Engineer: The target is bacterial thioredoxin: MSDAIVHTSDASFEQDVLTADGPVLVDFWAAWCGPCKMIAPVLDELAQEYEGKIKICKMDVDANKETPAKFNIRGIPTLIIFKNGSAEGTKVGALSKAQLKEFIDANV

The starting design is a 71-residue minibinder: RFEFERYSERLARFLRERAEQYPGSPEPLRMYRALRAAKDAGDEAAFLQTFRNHGITDEEVDRMIEIIEAQ

Structure prediction before any mutation:
Amino acid sequence: MSDAIVHTSDASFEQDVLTADGPVLVDFWAAWCGPCKMIAPVLDELAQEYEGKIKICKMDVDANKETPAKFNIRGIPTLIIFKNGSAEGTKVGALSKAQLKEFIDANV
Amino acid sequence: RFEFERYSERLARFLRERAEQYPGSPEPLRMYRALRAAKDAGDEAAFLQTFRNHGITDEEVDRMIEIIEAQ
């Protein structure tokens, strides 16, 4: 389990994501979401591989209602890359490690 | 803590609400249908097995109950 992953919340999202110094990948997930659980270990690996290049955050949509609604999350997992407080890229659904790396590389 | 008669309806409703909120995710509706069927049959073992079939731990069910109680 990677300590590099930040578990963000409605209360901390502005600090963790919107005002962060660099790109941030946010994974919107829930306990009932099988595909979310399949990508979790891949995100742990990528958090280490991309240390210093992209910050990785996760938000539990069952525990946090406001932020998922604000970004119109209608299916999970949803991965959004934020840069300078603005959503720059979005992917919905489970991705392979190669696909996740392509997504990150396109947006850093 | 899970108690079938106390929480079975509320947990089924919890999943139905997620099916409505996240229509792009098929799991909540599938779970809801299985939970509803088990509840209607009075079958606590089948009810709990639905969560295990979706990889949901007892601790995660306890958290769903905590969220329900906070509403």

How does it sit?

Analyst: All structures and binding effects here come from computation, not from experiment. The binder gathers Leu15, Arg18, Tyr22, Ser25, Pro28 and Ile56 around the target's Trp32. The loop after its first helix lies along target Ile73 to Ile76, while binder Arg18 and Glu60 form salt bridges with target Asp62 and Lys37, respectively.

Engineer: What does Y22N do to that loop?

Analyst: It ranks far worse. Tyr22 rests against target Trp32, Val61, Ile73 and Arg74, whereas asparagine reaches only Trp32, and binder Gln21 loses its hydrogen bond to Arg74. A small polar group probably cannot cover this largely hydrophobic patch.

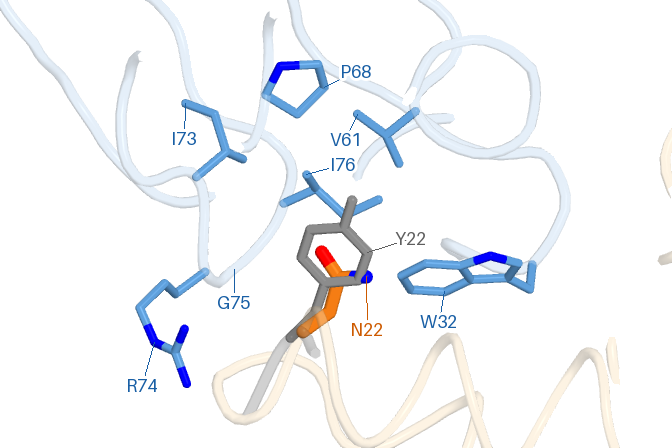
Y22N near target Trp32, Val61, Ile73 and Arg74, with the old side chain gray, the new one orange and target residues blue. Only one of the repeated predictions is pictured each time, with dashes for its possible hydrogen bonds; a bond that most other predictions lack is treated as absent in the text.

Engineer: What about R18S, Q21L, S25G and E60Q together?

Analyst: Predicted binding is far worse, and the model cannot place the binder reliably. The mutations remove the charges behind both salt bridges and the Ser25 hydroxyl that bonds to target Ile76's backbone. Any of these could matter.

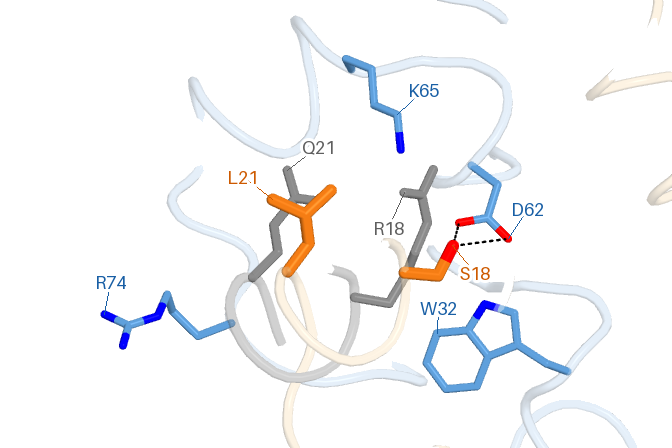
R18S and Q21L, with target Trp32, Asp62, Lys65 and Arg74.

Engineer: And Q21R alone?

Analyst: It ranks about the same, so the start remains the running best. The backbone hydrogen bond with target Arg74 goes, and the new positive charge sits near target Lys65, with little apparent net effect.

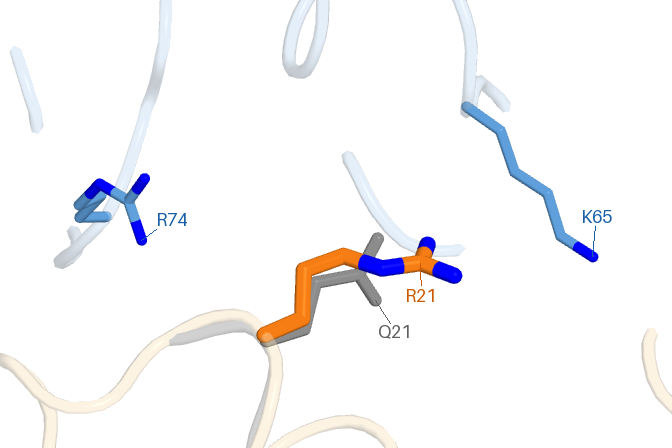
Q21R beside target Lys65 and Arg74.

Engineer: How does S25L fare?

Analyst: It is predicted to bind worse. Leucine touches target Trp32, Pro35 and Ile76 but cannot make serine's hydrogen bond. Binder Gln21, Pro23 and Gly24 also let go of target Arg74, suggesting that the bulk displaces the loop.

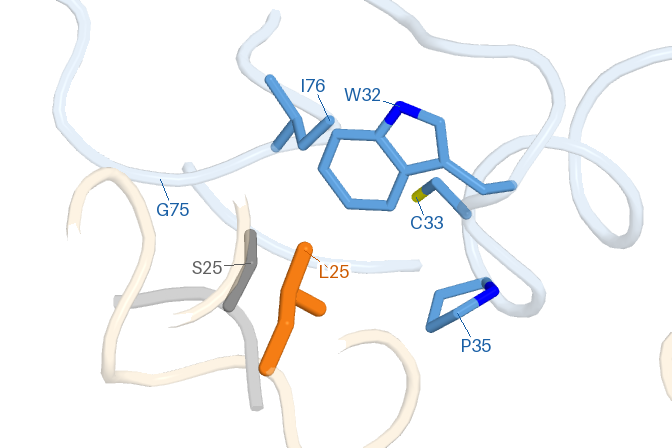
S25L among target Trp32, Pro35 and Ile76.

Engineer: Suppose we combine E27Q, P28V, I56H and E60L.

Analyst: That ranks far worse. Gln27 settles against target Pro35, Val28 stays on Trp32, and His56 hydrogen-bonds to Trp32's backbone. Leu60, however, can only lean on target Lys37. The lost salt bridge is a plausible cost, though untested alone.

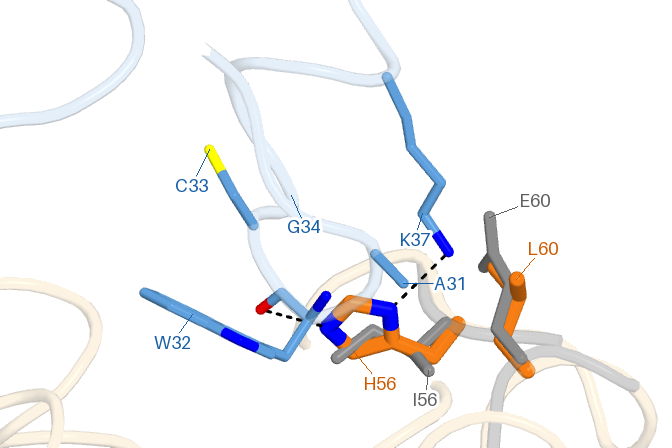
I56H and E60L near target Trp32 and Lys37, with the old binder laid onto the new pose.

Engineer: What happens with M64L, in helix 4?

Analyst: It ranks better and becomes the running best. Methionine only grazes target Ala31, while leucine sits against target Asp62. Binder Arg63 gains a salt bridge to target Asp60, and binder Glu27 and Ile56 reach Trp32 and Ala31 respectively, although Leu15 loosens from Trp32. The branched, less flexible side chain may seat the helix better.

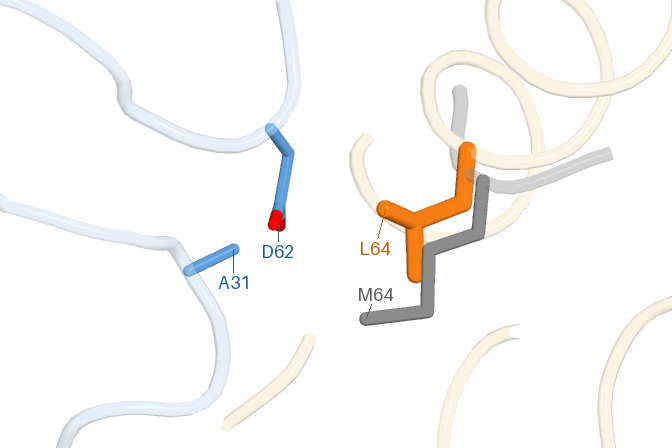
M64L with target Ala31 and Asp62.

Engineer: How does Q21R do with Leu64 in place?

Analyst: Here it is predicted to bind far worse. Arg21 again gives up the bond to target Arg74 and approaches target Lys65, and binder Glu27 leaves Trp32. Repulsion may contribute, but it was also present in the neutral trial, so the contacts leave the large drop unexplained.

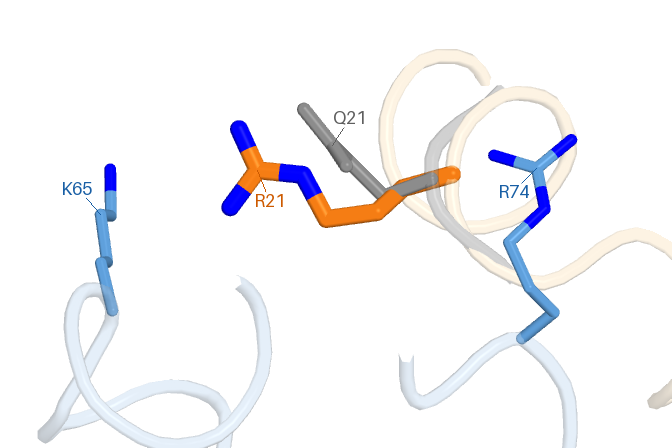
Q21R near target Lys65 and Arg74.

Engineer: Take F14Y, E20K, S25E and I67L.

Analyst: By the model, that is far less likely to bind, and no dependable pose emerges. Glutamate may be too large for serine's place by target Ile76, and Lys20 brings positive charge near target Arg74. Phe14 and Ile67, both against target Asp62, change too, so the cause is unresolved.

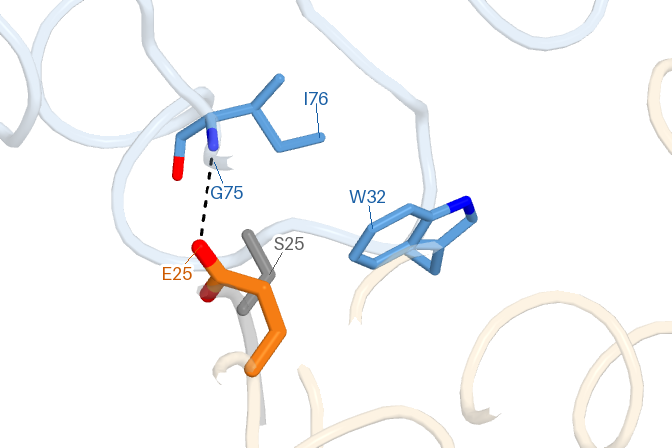
S25E with target Trp32, Gly75 and Ile76.

Engineer: What of F14Y, Y22L, P23I and G24A?

Analyst: They rank far worse. Tyr14 adds a hydrogen bond to target Asp62, but Leu22 misses target Val61 and Ile76. The backbone bond to target Arg74 shifts from position 24 to Ile23, Ala24 meets Ile76, and binder Ser25 loses its contacts. The original proline and glycine probably help shape this loop.

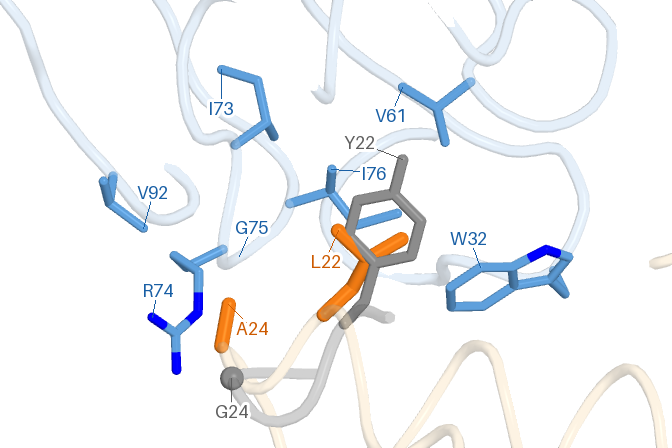
Y22L and G24A near target Trp32, Val61, Arg74 and Ile76.

Engineer: And L15V, Y22L, P23E and I56Q?

Analyst: The ranking falls a long way, with no trustworthy placement. Glu23 could in principle pair with target Arg74, but the other mutations all reduce the hydrophobic surface around target Trp32, a possible reason.

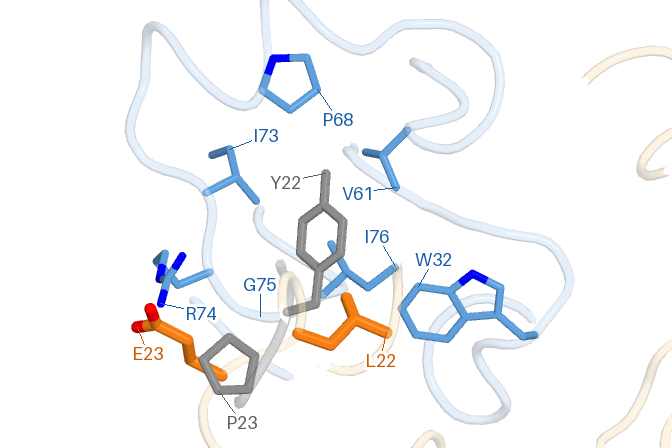
Y22L and P23E near target Trp32 and Arg74, with the variant laid onto the earlier design's pose.

Engineer: What comes of Q21R, M31L, A37R and T50V?

Analyst: Predicted binding is essentially unchanged, and the running best stays. This time Arg21 keeps the backbone bond to target Arg74. Binder position 31 still only brushes target Trp32, and binder positions 37 and 50 make no lasting contact.

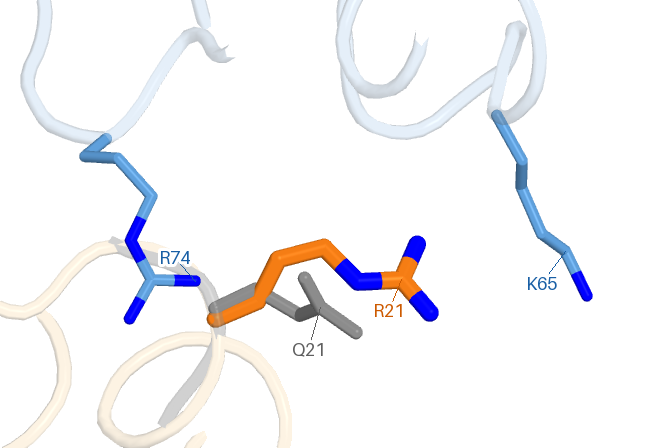
Q21R with target Lys65 and Arg74.

Engineer: Consider F14Y, L15Y, E60P and R63Y.

Analyst: The set ranks far worse and yields no convincing complex. It eliminates the salt bridges to target Lys37 and Asp60, puts a proline where it could disturb helix 4, and enlarges side chains near target Asp62 and Trp32. These effects cannot be separated.

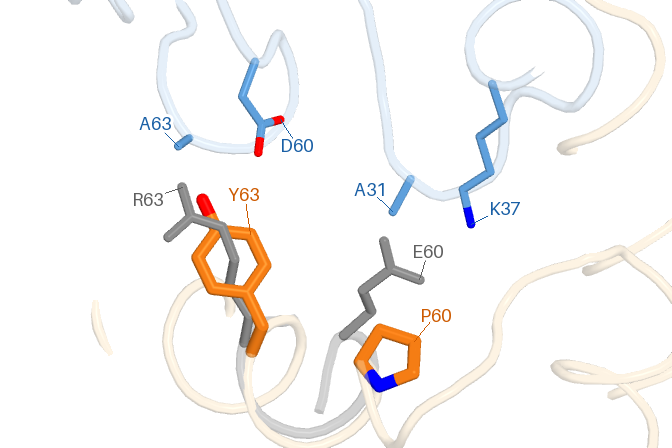
R63Y and E60P near target Lys37 and Asp60, with the variant laid onto the earlier design's pose.

Engineer: What does R18Y do by itself?

Analyst: It is predicted to impair binding severely, leaving the pose uncertain. Arg18 lies against target Trp32 and Lys65, hydrogen-bonds to Val61's backbone and pairs with Asp62. Tyrosine lacks the charge and flexible reach that seem to allow all this.

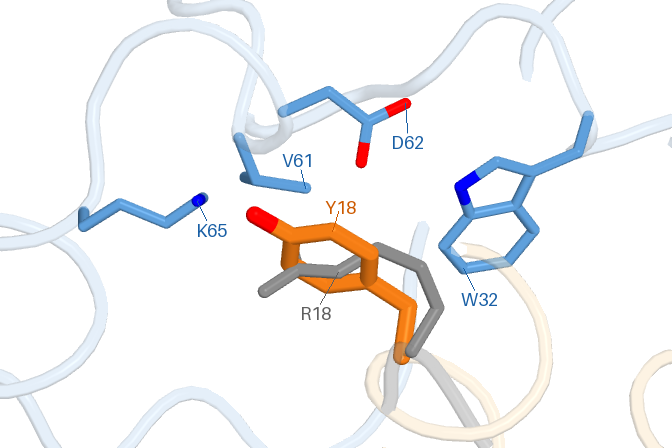
R18Y near target Trp32, Val61, Asp62 and Lys65, with the variant laid onto the earlier design's pose.

Engineer: And I67Y?

Analyst: The model finds it far less likely to bind. Tyrosine touches target Asp62 and Ala63 just as isoleucine does, but binder Arg63 loses its salt bridge and Glu27 leaves target Trp32. The ring may nudge helix 4 out of position.

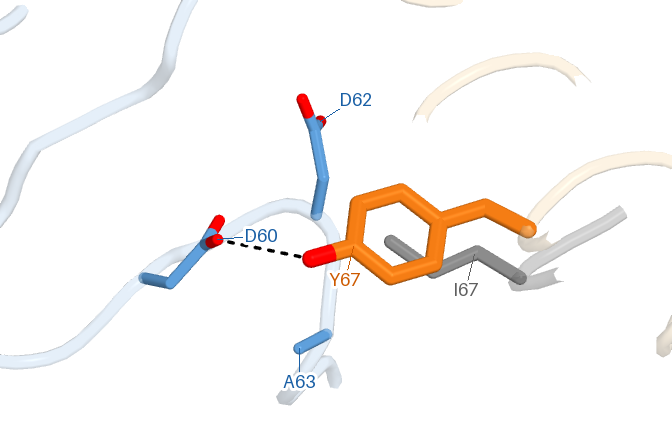
I67Y with target Asp60, Asp62 and Ala63.

Engineer: How about P23D, M31F, G55Y and Q71E?

Analyst: That variant ranks far worse, despite a new salt bridge from Asp23 to target Arg74. Tyr55 meets target Gly34 in place of glycine's backbone bond to Lys37, while Phe31 and Glu71 remain marginal. Binder Ser25 comes away from Trp32 and Ile76, and Phe14 moves from Asp62 to Trp32. The losses presumably outweigh the new pair.

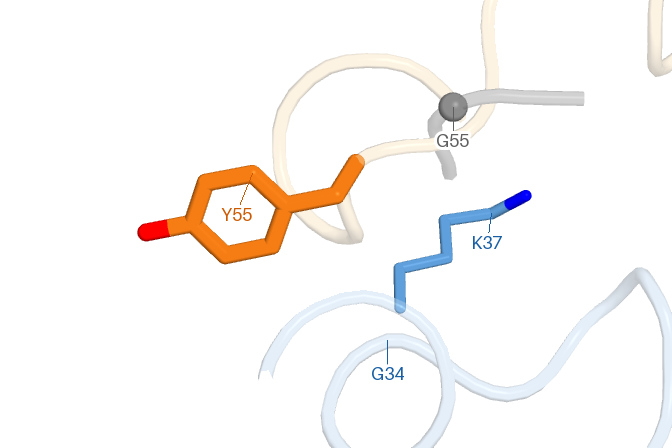
G55Y beside target Gly34 and Lys37.

Engineer: What do Q21R, P28A, M31L and K39R give?

Analyst: They are predicted to improve binding and are all carried into the running best. Arg21 now hydrogen-bonds to target Ile73's backbone, despite nearby Arg74's like charge. Ala28 stays on target Trp32, Leu31 grazes it, and Arg39 has no steady contact. Binder Leu15 regains Trp32 and Glu27 reaches target Cys33, though Ile56 leaves Ala31. Q21R and M31L appeared together in a neutral trial, so P28A may help, but nothing isolates it.

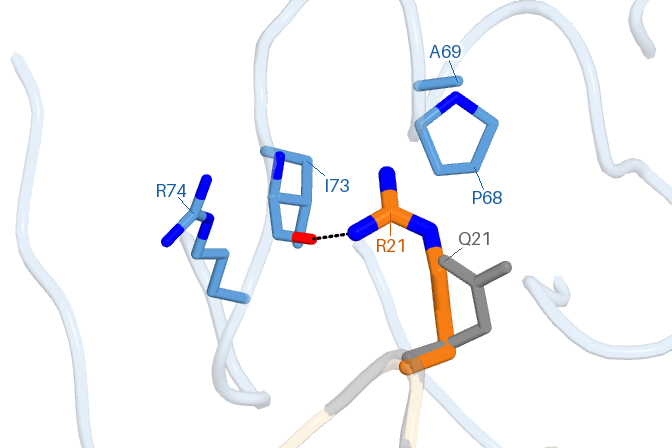
Q21R among target Pro68, Ala69, Ile73 and Arg74.

Engineer: What about L15S, S25M, E60W and I67V?

Analyst: They rank far worse. Met25 spreads over target Trp32, Cys33, Gly75 and Ile76 without serine's hydrogen bond. Ser15 loses Trp32, Trp60 trades the Lys37 salt bridge for contact with target Asp60, and Val67 falls short of Asp62. Extra packing apparently cannot offset these combined losses.

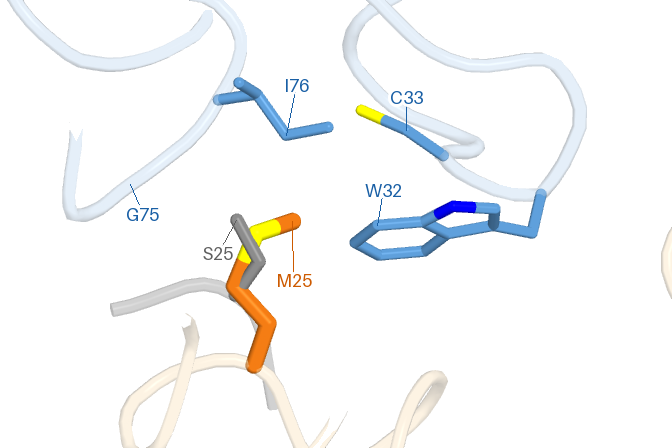
S25M with target Trp32, Cys33, Gly75 and Ile76.

Engineer: And F14M?

Analyst: It is predicted to bind worse. Methionine still touches target Asp62, but binder Arg18 loses its bond to target Val61 and its packing against Lys65. The phenyl ring may brace that arginine.

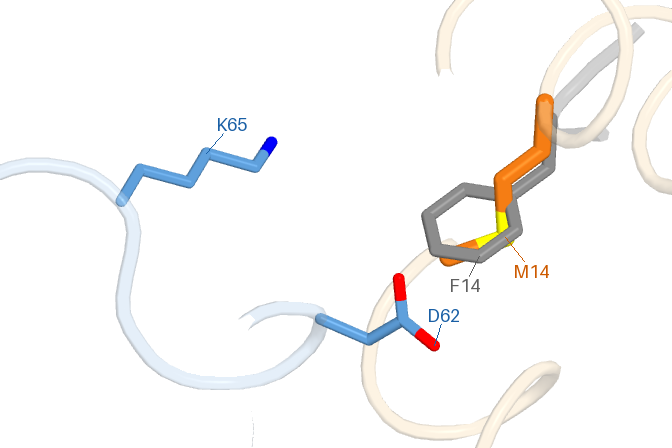
F14M near target Asp62 and Lys65.

Engineer: Which design is best overall?

Analyst: The one carrying Q21R, P28A, M31L, K39R and M64L. It ranks far better than the start, with a confidently predicted interface.

Its sequence is: RFEFERYSERLARFLRERAERYPGSPEALRLYRALRAARDAGDEAAFLQTFRNHGITDEEVDRLIEIIEAQ

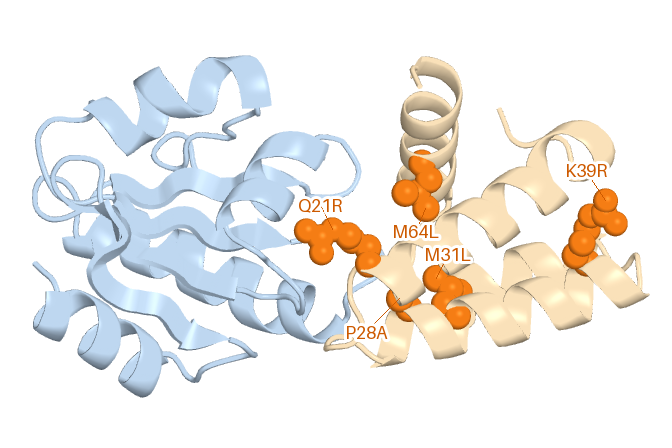
The final complex, with the target pale blue, the binder pale orange and side chains that differ from the start as orange spheres.

Engineer: So what does this target want from a binder?

Analyst: The predictions favor hydrophobic cover around target Trp32, including binder Leu15 and Ile56, with a large aromatic at 22 extending to target Val61 and Ile73. They favor arginine at 18 pairing with target Asp62, phenylalanine beside it at 14, and a small hydrogen-bonding serine at 25. In helix 4 they prefer leucine at 64 and isoleucine at 67.

Pro23, Gly24, Gly55 and the Glu60 bridge to target Lys37 look worth keeping, though they were only changed in groups. Arginine at 21 depends on its surroundings. The predictions argue against shrinking Tyr22, replacing Arg18 or adding bulk at 25 or 67, and an added contact often comes at the expense of existing ones.